# Designing a minibinder against the constitutive fructose permease

The target is the constitutive fructose permease, or possibly just one domain of it, and the binder is a helical miniprotein of 94 residues.

Target sequence: MIDENLIKINLICESQDEVFHYLATLVVDNGYANNTESVVQALKLRESEGTTGMMEGFAIPHAKDKSIVKPSIAILKLKTGVEWHSMDGQLINNVIALFIPEKEAGTTHLKVLSQIARLLVNKTFKEKIKEADTILELKELLTEKLDLTS

Starting binder: GEEEEEEKEEKKKAKIKKLLDRFRKIFQKVLKVIKKREEKMSEEEKEKYKPKMAKLMVLYIEFMDSNSDPKVKEKILPKLIKILEKILKKVKSQ

Co-folded model of the target and the binder:
């Protein structure tokens, strides 16, 4: 579920739309999904039902879709903040995205989403994400904190 | 018929959108008031509000999962808003 190839640092995106397209391309290119436009629309559909921007520069965009073939978590650290209409009004520069196959929607999706949300309200965890300088650090930090067993 | 059912669904979606907007606005207002009064708050007071705001954020994220039935959203959002309104009143009274 956590793959180094889905972790990017110092990324430049000018808008939420660019972030969504980048995420979709990333998961398709790495074999987690098979239709970029379908993934983008699933992310947009979820966002239209209420912001996924949390607090202090963190967002948790997520999607379930038929085009997603394996579950995955993507991490993007953006060089500059992007408007997300977040819950506290701040720009987003740390993105933790969750992608779930439609067949696995429900218990697995809710468990992982709930765990990420709880981490993103933890001050120490957010500080560690913000301070991380390498892809490996980010991978290890999430792997340590998430229970991904079914 | 079909037109009445479609209109009813559109009206329900609009109502949920308004509740979501209200939840976000009140959430932001509570955060602004807390930040404005942070210098005057004791550590005990800060620890009183931090878990509540964190819990509301987690519930919001879980609730926003697309598996949520519109009827569930319509039931849960007013409860979350009411909790925020109570927090806002307490923070303002300090």
């Amino acid at each position: 579920m956590i793959d180094e190839n889905l972790i990017k640092i110092n990324l430049i995106c000018e808008s939420q739309d660019e972030v969504f397209h980048y995420l979709a391309t990333l998961v398709v290119d790495n074999g987690y999904a098979n239709n970029t436009e379908s993934v983008v629309q699933a992310l947009k559909l979820r966002e239209s039902e209420g912001t996924t921007g949390m607090m202090e520069g963190f967002a948790i965009p997520h999607a379930k879709d038929k085009s997603i073939v394996k579950p995955s978590i993507a991490i993007l650290k953006l060089k500059t903040g992007v408007e997300w209409h977040s819950m506290d009004g701040q720009l987003i520069n740390n993105v933790i995205a969750l992608f779930i196959p439609e067949k696995e929607a429900g218990t697995t999706h809710l468990k992982v989403l709930s765990q990420i949300a709880r981490l993103l309200v933890n001050k120490t965890f957010k500080e560690k994400i913000k301070e991380a300088d390498t892809i490996l650090e980010l991978k290890e930090l999430l792997t340590e904190k998430l229970d991904l067993t079914s | 018929g079909e037109e009445e059912e479609e209109e009813k669904e559109e009206k329900k979606k609009a109502k949920i959108k308004k509740l979501l907007d209200r939840f976000r606005k009140i959430f932001q207002k509570v955060l602004k008031v807390i930040k404005k009064r942070e210098e005057k708050m004791s550590e005990e007071e800060k620890e009183k509000y931090k878990p509540k705001m964190a819990k509301l954020m987690v519930l919001y994220i879980e609730f926003m999962d697309s598996n949520s039935d519109p009827k569930v959203k319509e039931k849960i959002l007013p409860k979350l808003i009411k909790i925020l309104e109570k927090i806002l009143k307490k923070v303002k009274s300090q």

The site combines a loop region containing the target's Thr51, Met54, Met55 and Met87 with a helix bearing Leu113, Ser114, Ala117, Arg118 and Val121. The target's Arg46 and Glu49 form a charged edge. The binder's first helix lies mainly against the loops, its second spans loops and helix, and its third reaches Glu49.

All structures and binding outcomes here are computed predictions, and none has been measured. Each mutant is built on the current lead, the best design so far, and compared with it.

## The second helix and the methionine patch

The first mutant is Ala54Gly, in the binder's second helix, where the alanine rests against the target's Val121. Predicted affinity rises, and this becomes the current lead. Gly54 only grazes the target's Met55 and Val121. Glycine usually costs helix stability, so the gain may mean that space is tight here and losing the methyl lets the surfaces settle together.

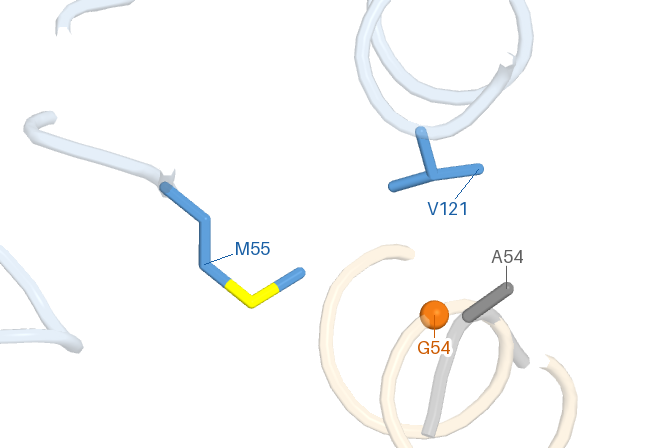
Ala54Gly beside the target's Met55 and Val121, with the old side chain gray, the new one orange and target residues blue. Each close-up shows one of several predicted models, with close polar atoms joined by dashes; the description keeps to bonds found in a majority of the models.

Next come Phe23Tyr, Ile61Thr and Glu62Gln together. The binder's Phe23 touches the target's Met87, and Ile61 sits among Met54, Ile60, Leu113 and Ala117. Binder Glu62 contacts the target's Leu110, hydrogen-bonds to Ser114 and forms a salt bridge with Arg118. Computed binding goes down. Tyr23 keeps its contact, but Thr61 no longer reaches Met54, and Gln62 retains only Ser114. A polar group in a greasy pocket and a lost charge pair are both plausible costs, though they cannot be separated here.

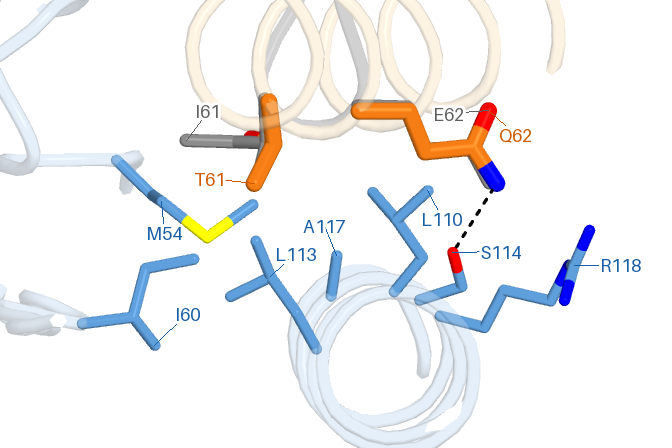
Ile61Thr and Glu62Gln with the target's Met54, Ile60, Leu110, Leu113, Ser114, Ala117 and Arg118.

Another mutant combines Gln28Glu, Met53Gln and Met57Phe. Binder Gln28 hydrogen-bonds to the backbone of the target's Ser86 and leans on Asp88, while binder Met53 brushes Met55. Binder Met57 nestles among the target's Met54, Met55, Met87 and Val121. The modelled interface deteriorates sharply. Glu28 loses steady contact, Gln53 rests on Met55, and Phe57 touches Met54, Ile60 and Met87. The binder shifts, and its Phe23 and Arg24 let go of Met87. Repulsion between Glu28 and the target's Asp88 could contribute, as could a rigid ring replacing a flexible methionine.

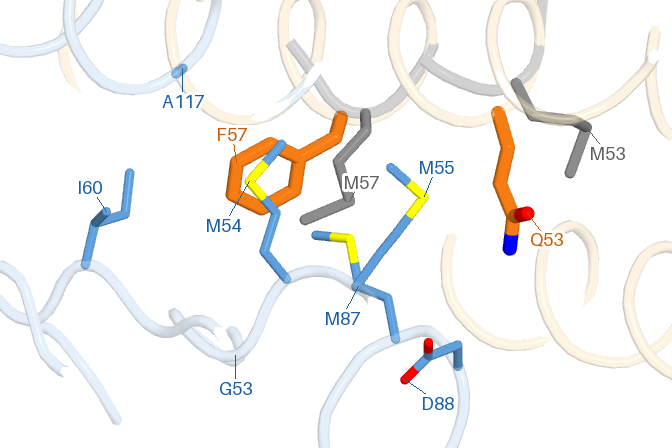
Met57Phe and Met53Gln with the target's Gly53, Met54, Met55, Ile60, Met87, Asp88 and Ala117.

Glu62Leu on its own replaces the binder's acid that pairs with the target's Ser114 and Arg118. Predicted affinity falls. Leu62 lies against the target's Leu113 and Ser114 but can form neither a side-chain hydrogen bond nor a salt bridge, and binder Ile61 loses the target's Ala117. Hydrophobic contact apparently does not repay the lost polar interactions.

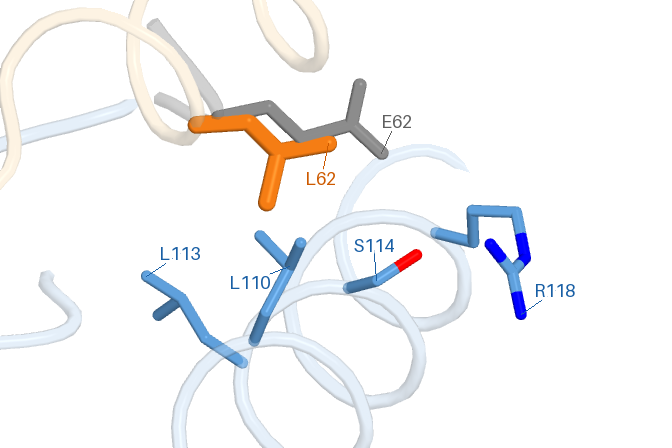
Glu62Leu with the target's Leu110, Leu113, Ser114 and Arg118.

## The first helix and the flanking positions

Phe27Pro, Gln28Leu and Asn67Phe arrive as a set. Binder Phe27 covers the target's Met55 and Met87, Gln28 bonds to the Ser86 backbone, and Asn67, in a loop, hydrogen-bonds to the target's Lys64. Computed binding goes down steeply. The binder cannot be placed reliably, so there are no new contacts to interpret. Proline within a helix is a natural suspect, but the other changes also remove hydrogen-bonding groups.

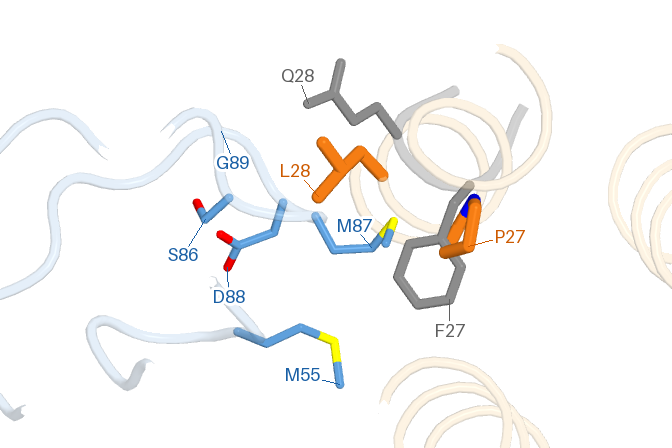
Gln28Leu and Phe27Pro, laid onto the earlier design's pose, near the target's Met55, Ser86, Met87, Asp88 and Gly89.

Leu80Tyr alters a residue in the binder's third helix that has no steady contact with the target. It is expected to hurt badly. Tyr80 also stays off the target, yet binder Met57 loses the target's Val121, and the salt bridge from binder Lys73 to Glu49 disappears. Perhaps the larger, more polar ring disturbs the packing of the binder's own helices.

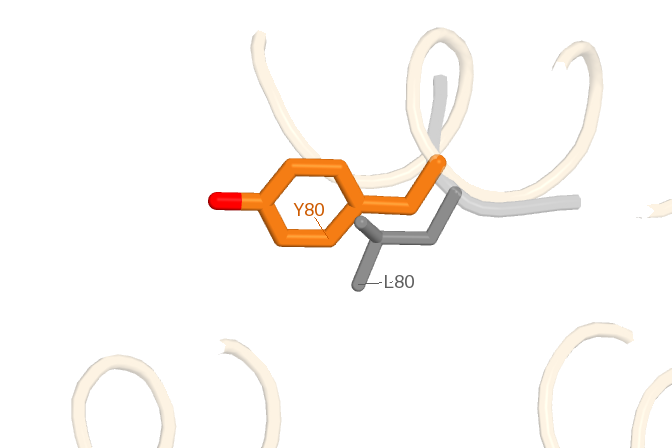
Leu80Tyr, with no target residue close enough to draw.

Back on the first helix, Arg24Lys, Phe27Tyr and Leu31Val change residues that touch the target's Met87, Met55 and Met87, and Asp88, respectively. The set is predicted to be harmful. All keep their partners, and Lys24 adds the target's Thr51. Elsewhere, binder Gln28 loses Asp88, Met57 loses Val121, and Lys73 parts from Glu49, though some new contacts form. These conservative changes may slightly reseat the binder, but none can be singled out.

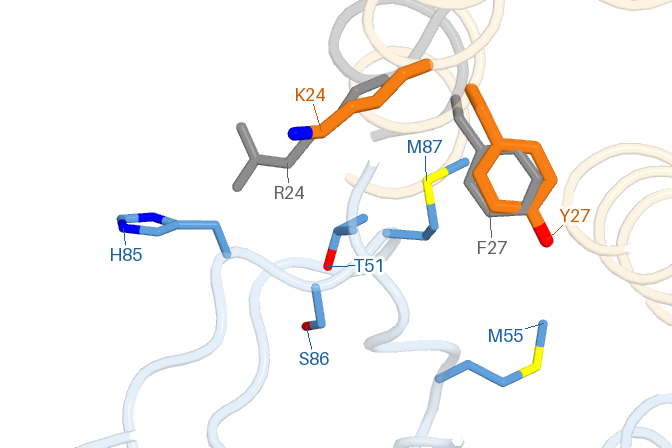
Arg24Lys and Phe27Tyr with the target's Thr51, Met55, His85, Ser86 and Met87.

Lys55Leu changes a second-helix residue of the binder that makes no lasting target contact. Predicted affinity falls. Leu55 makes none either, and the contacts do not explain the result.

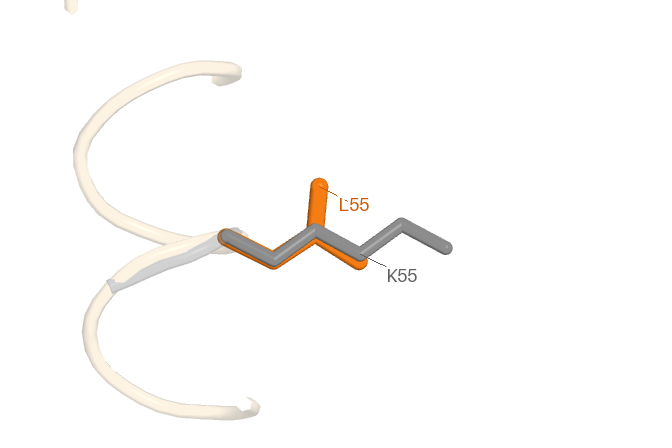
Lys55Leu, with no target residue within drawing range.

## The middle of the interface

Tyr60Glu replaces a binder ring that lies across the target's Gly50, Thr51 and Met87 and hydrogen-bonds to the Thr51 backbone. The modelled interface deteriorates greatly. Glu60 has no stable partner, binder Met57 loses the target's Val121, and binder Ile61 loses Met54 and Ala117. In this lead, the damage may come as much from those loosened neighbors as from the missing ring itself.

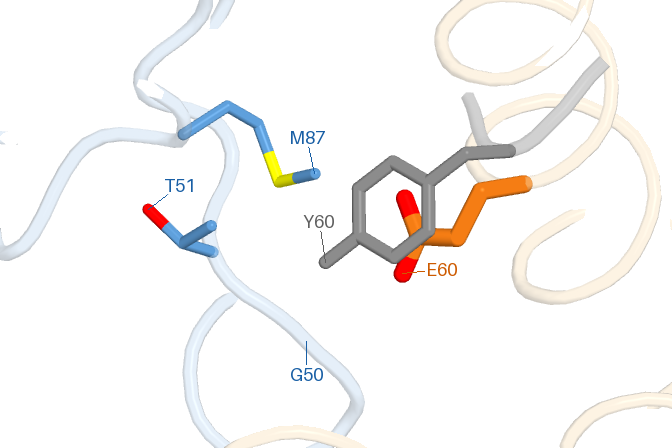
Tyr60Glu with the target's Gly50, Thr51 and Met87.

The next mutant carries Phe23Arg, Gly54Asp and Val58Met. Binder Phe23 rests on the target's Met87, Gly54 skims Met55 and Val121, and Val58 sits against Ala117, Arg118 and Val121. Computed binding goes down drastically. No dependable binding arrangement emerges. Charges beside hydrophobic surface could be responsible, and Asp54 would crowd a spot where even alanine fares worse than glycine, but the blame cannot be divided.

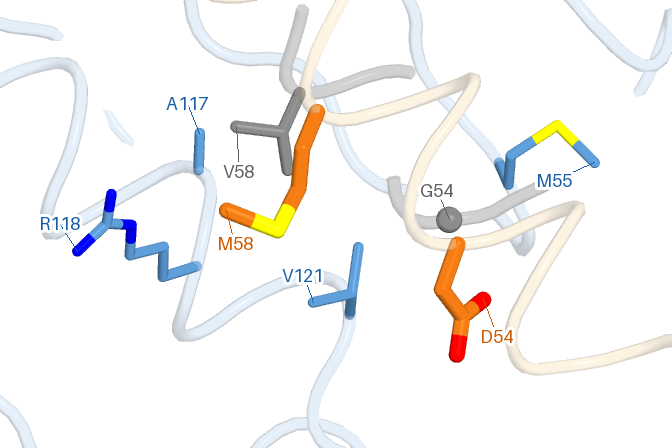
Val58Met and Gly54Asp near the target's Met55, Ala117, Arg118 and Val121.

With Met64Leu, the change falls at the end of the binder's second helix, where the methionine lightly touches the target's Arg46 and Glu49. It is expected to hurt. Leu64 grazes the same residues and Gly50, while binder Met57 loses Val121 and Lys73 loses its Glu49 salt bridge. A branched side chain may fit this edge less easily than a flexible one.

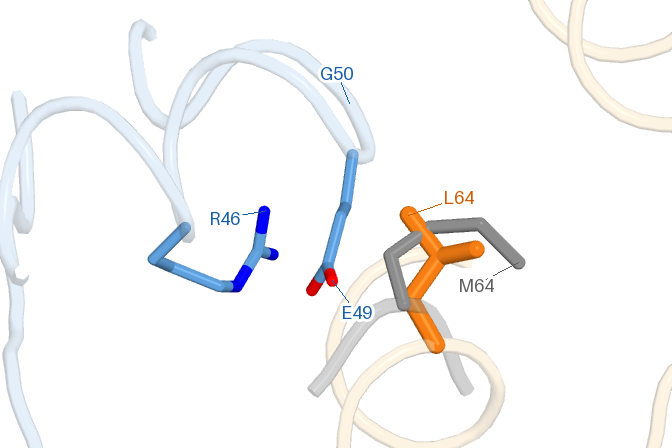
Met64Leu with the target's Arg46, Glu49 and Gly50.

Arg24Leu removes a charge from the binder's first helix, where the arginine lies against the target's Met87. This is predicted to be harmless, with no clear gain, so the current lead stays. Leu24 touches the target's Thr51 and Met87, suggesting that this position mainly supplies nonpolar contact. Binder Met57 and Val58 both lose the target's Val121 while other contacts appear, so losing Val121 need not be costly in itself.

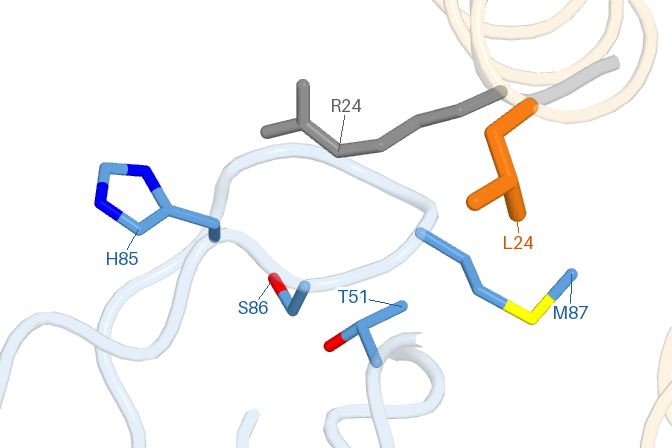
Arg24Leu with the target's Thr51, His85, Ser86 and Met87.

Met57Tyr is a single change to the binder residue lodged among the target's Met54, Met55, Met87 and Val121. Predicted affinity falls. Tyr57 keeps only Met54 and Met87, and nearby binder Ile61 loses Met54 and Leu113. Phenylalanine here also gave up Met55 and Val121, so the pocket seems to suit a pliable chain better than a ring.

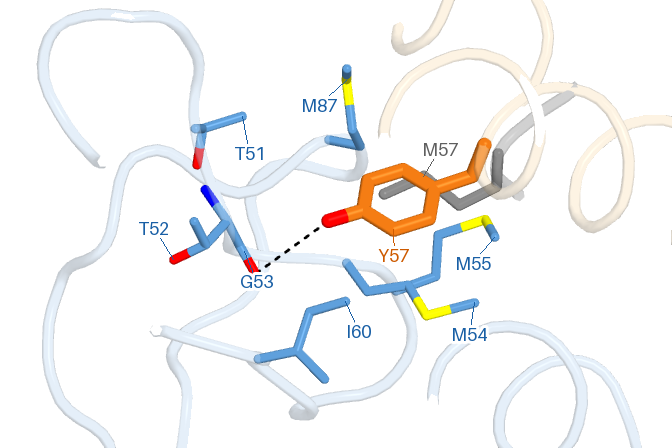
Met57Tyr with the target's Thr51, Thr52, Gly53, Met54, Met55, Ile60 and Met87.

## The edges of the site

Glu62Asn, Met64Gly and Ser66Val cluster where the binder's second helix runs into a loop. Glu62 engages the target's Leu110, Ser114 and Arg118, Met64 brushes Arg46 and Glu49, and Ser66 hydrogen-bonds to the target's Lys64. The combination is predicted to be very harmful. Asn62 keeps the Ser114 bond but not the salt bridge, Gly64 just reaches Glu49, and Val66 trades the Lys64 bond for contact with Leu110. The binder moves, and its Phe23, Arg24 and Phe27 lose methionine contacts. Weakening several anchors at one end may unseat the other.

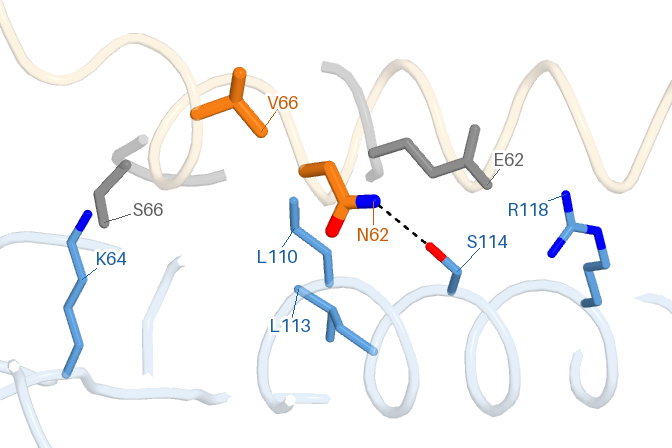
Glu62Asn and Ser66Val with the target's Lys64, Leu110, Leu113, Ser114 and Arg118.

Lys13Arg, Leu20Ala and Pro51Asn make up the next mutant. Binder Leu20 presses on the target's Gly50, while Lys13 and Pro51 have no steady target contact. Computed binding goes up, and all three changes join the current lead. Arg13 reaches the target's Leu45, Ala20 skims Glu49 and Gly50, and Asn51 stays clear. Binder Arg24 also gains Thr51, and Met64 settles on Glu49. A smaller residue 20 may allow a closer approach, and removing proline may steady the second helix, but no change is tested alone.

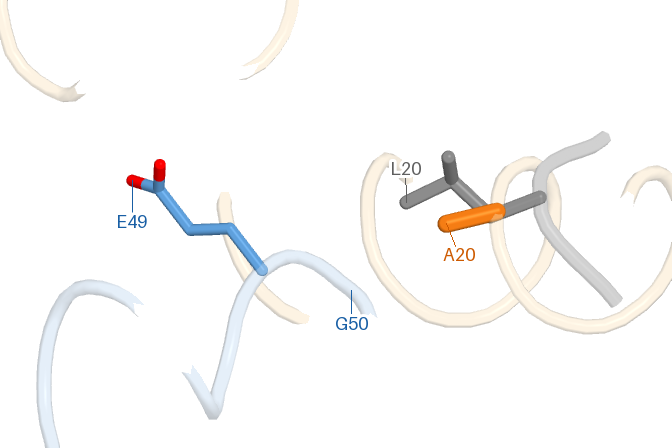
Leu20Ala with the target's Glu49 and Gly50.

On this lead, Glu6Ala, Lys50Tyr and Tyr60Glu are made together. Binder Glu6 is away from the target, Lys50 grazes the target's Lys123, and Tyr60 bonds to the Thr51 backbone and touches Met87. Predicted affinity holds roughly steady, and the changes are not kept. Ala6 and Tyr50 make no steady contact, Glu60 only brushes Met87, and binder Ile61 loses Ala117. Tyr60Glu was very costly in the earlier prediction, so either the new lead or the accompanying changes may cushion it. Ile61 keeps the target's Met54 this time, which could be part of the difference.

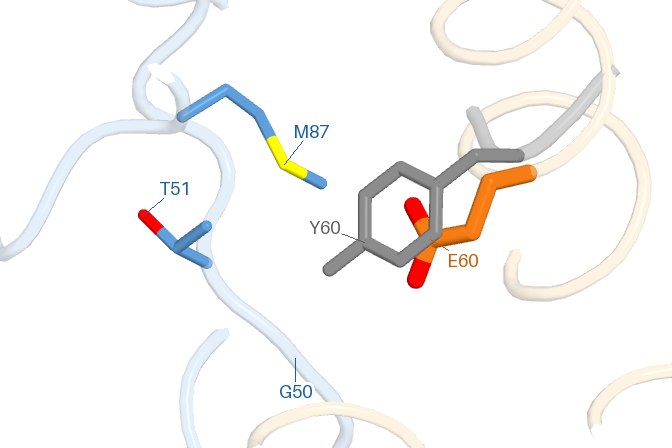
Tyr60Glu near the target's Gly50, Thr51 and Met87.

Lys40Asn changes a first-helix residue of the binder that lies away from the target. Computed binding is about the same, and the current lead stands. Asn40 also makes no steady contact. Binder Asp65 gains a hydrogen bond to the target's His62, while Met64 loses its backbone bond to Arg46 and Asn67 packs less against Lys64, shifts that may offset one another.

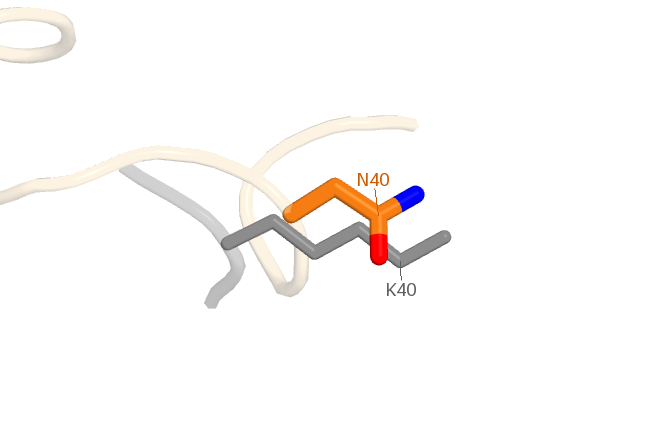
Lys40Asn, with no target residue near enough to show.

## What this target wants

The best design carries Lys13Arg, Leu20Ala, Pro51Asn and Ala54Gly. Its predicted binding is better than the starting binder's, and its interface is modelled with confidence.

Final binder: GEEEEEEKEEKKRAKIKKLADRFRKIFQKVLKVIKKREEKMSEEEKEKYKNKMGKLMVLYIEFMDSNSDPKVKEKILPKLIKILEKILKKVKSQ

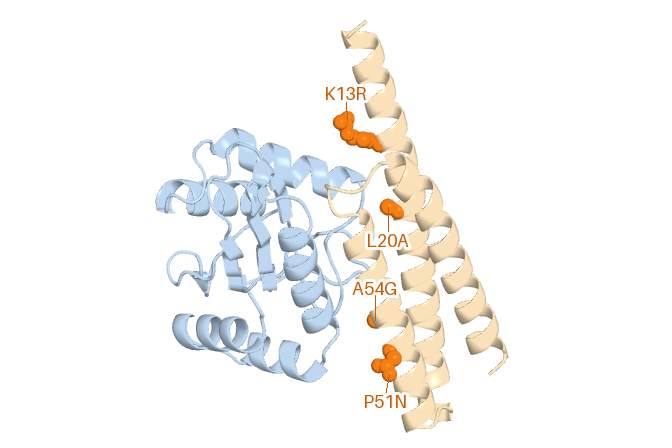
The final complex, with the target pale blue, the binder pale orange and side chains that differ from the start as orange spheres.

The predictions favor hydrophobic cover for the target's Met54, Met55 and Met87 and the neighboring helix. Binder Phe23, Phe27, Leu31, Met57, Val58 and Ile61 provide it, with flexible methionine preferred over a ring at 57. Binder position 24 accepts arginine or leucine. Tyrosine is the safer choice at 60, although its predicted importance depends on the surrounding sequence.

Around that core, the models favor an acid at binder position 62, facing the target's Ser114 and Arg118. The best design also keeps polar links from binder Gln28 to the Ser86 backbone, Asp65 to His109, Asn67 to Lys64 and Lys73 to Glu49, though none is isolated by a single change. Glycine is favored at binder position 54 and methionine over leucine at 64, while Ala20 is supported only together with Arg13 and Asn51.

The predictions argue against adding charge beside the methionines, putting proline into the first helix or removing several polar anchors at once. They also discourage treating residues off the interface as free to change, since both Leu80Tyr and Lys55Leu lower computed binding without steadily touching the target.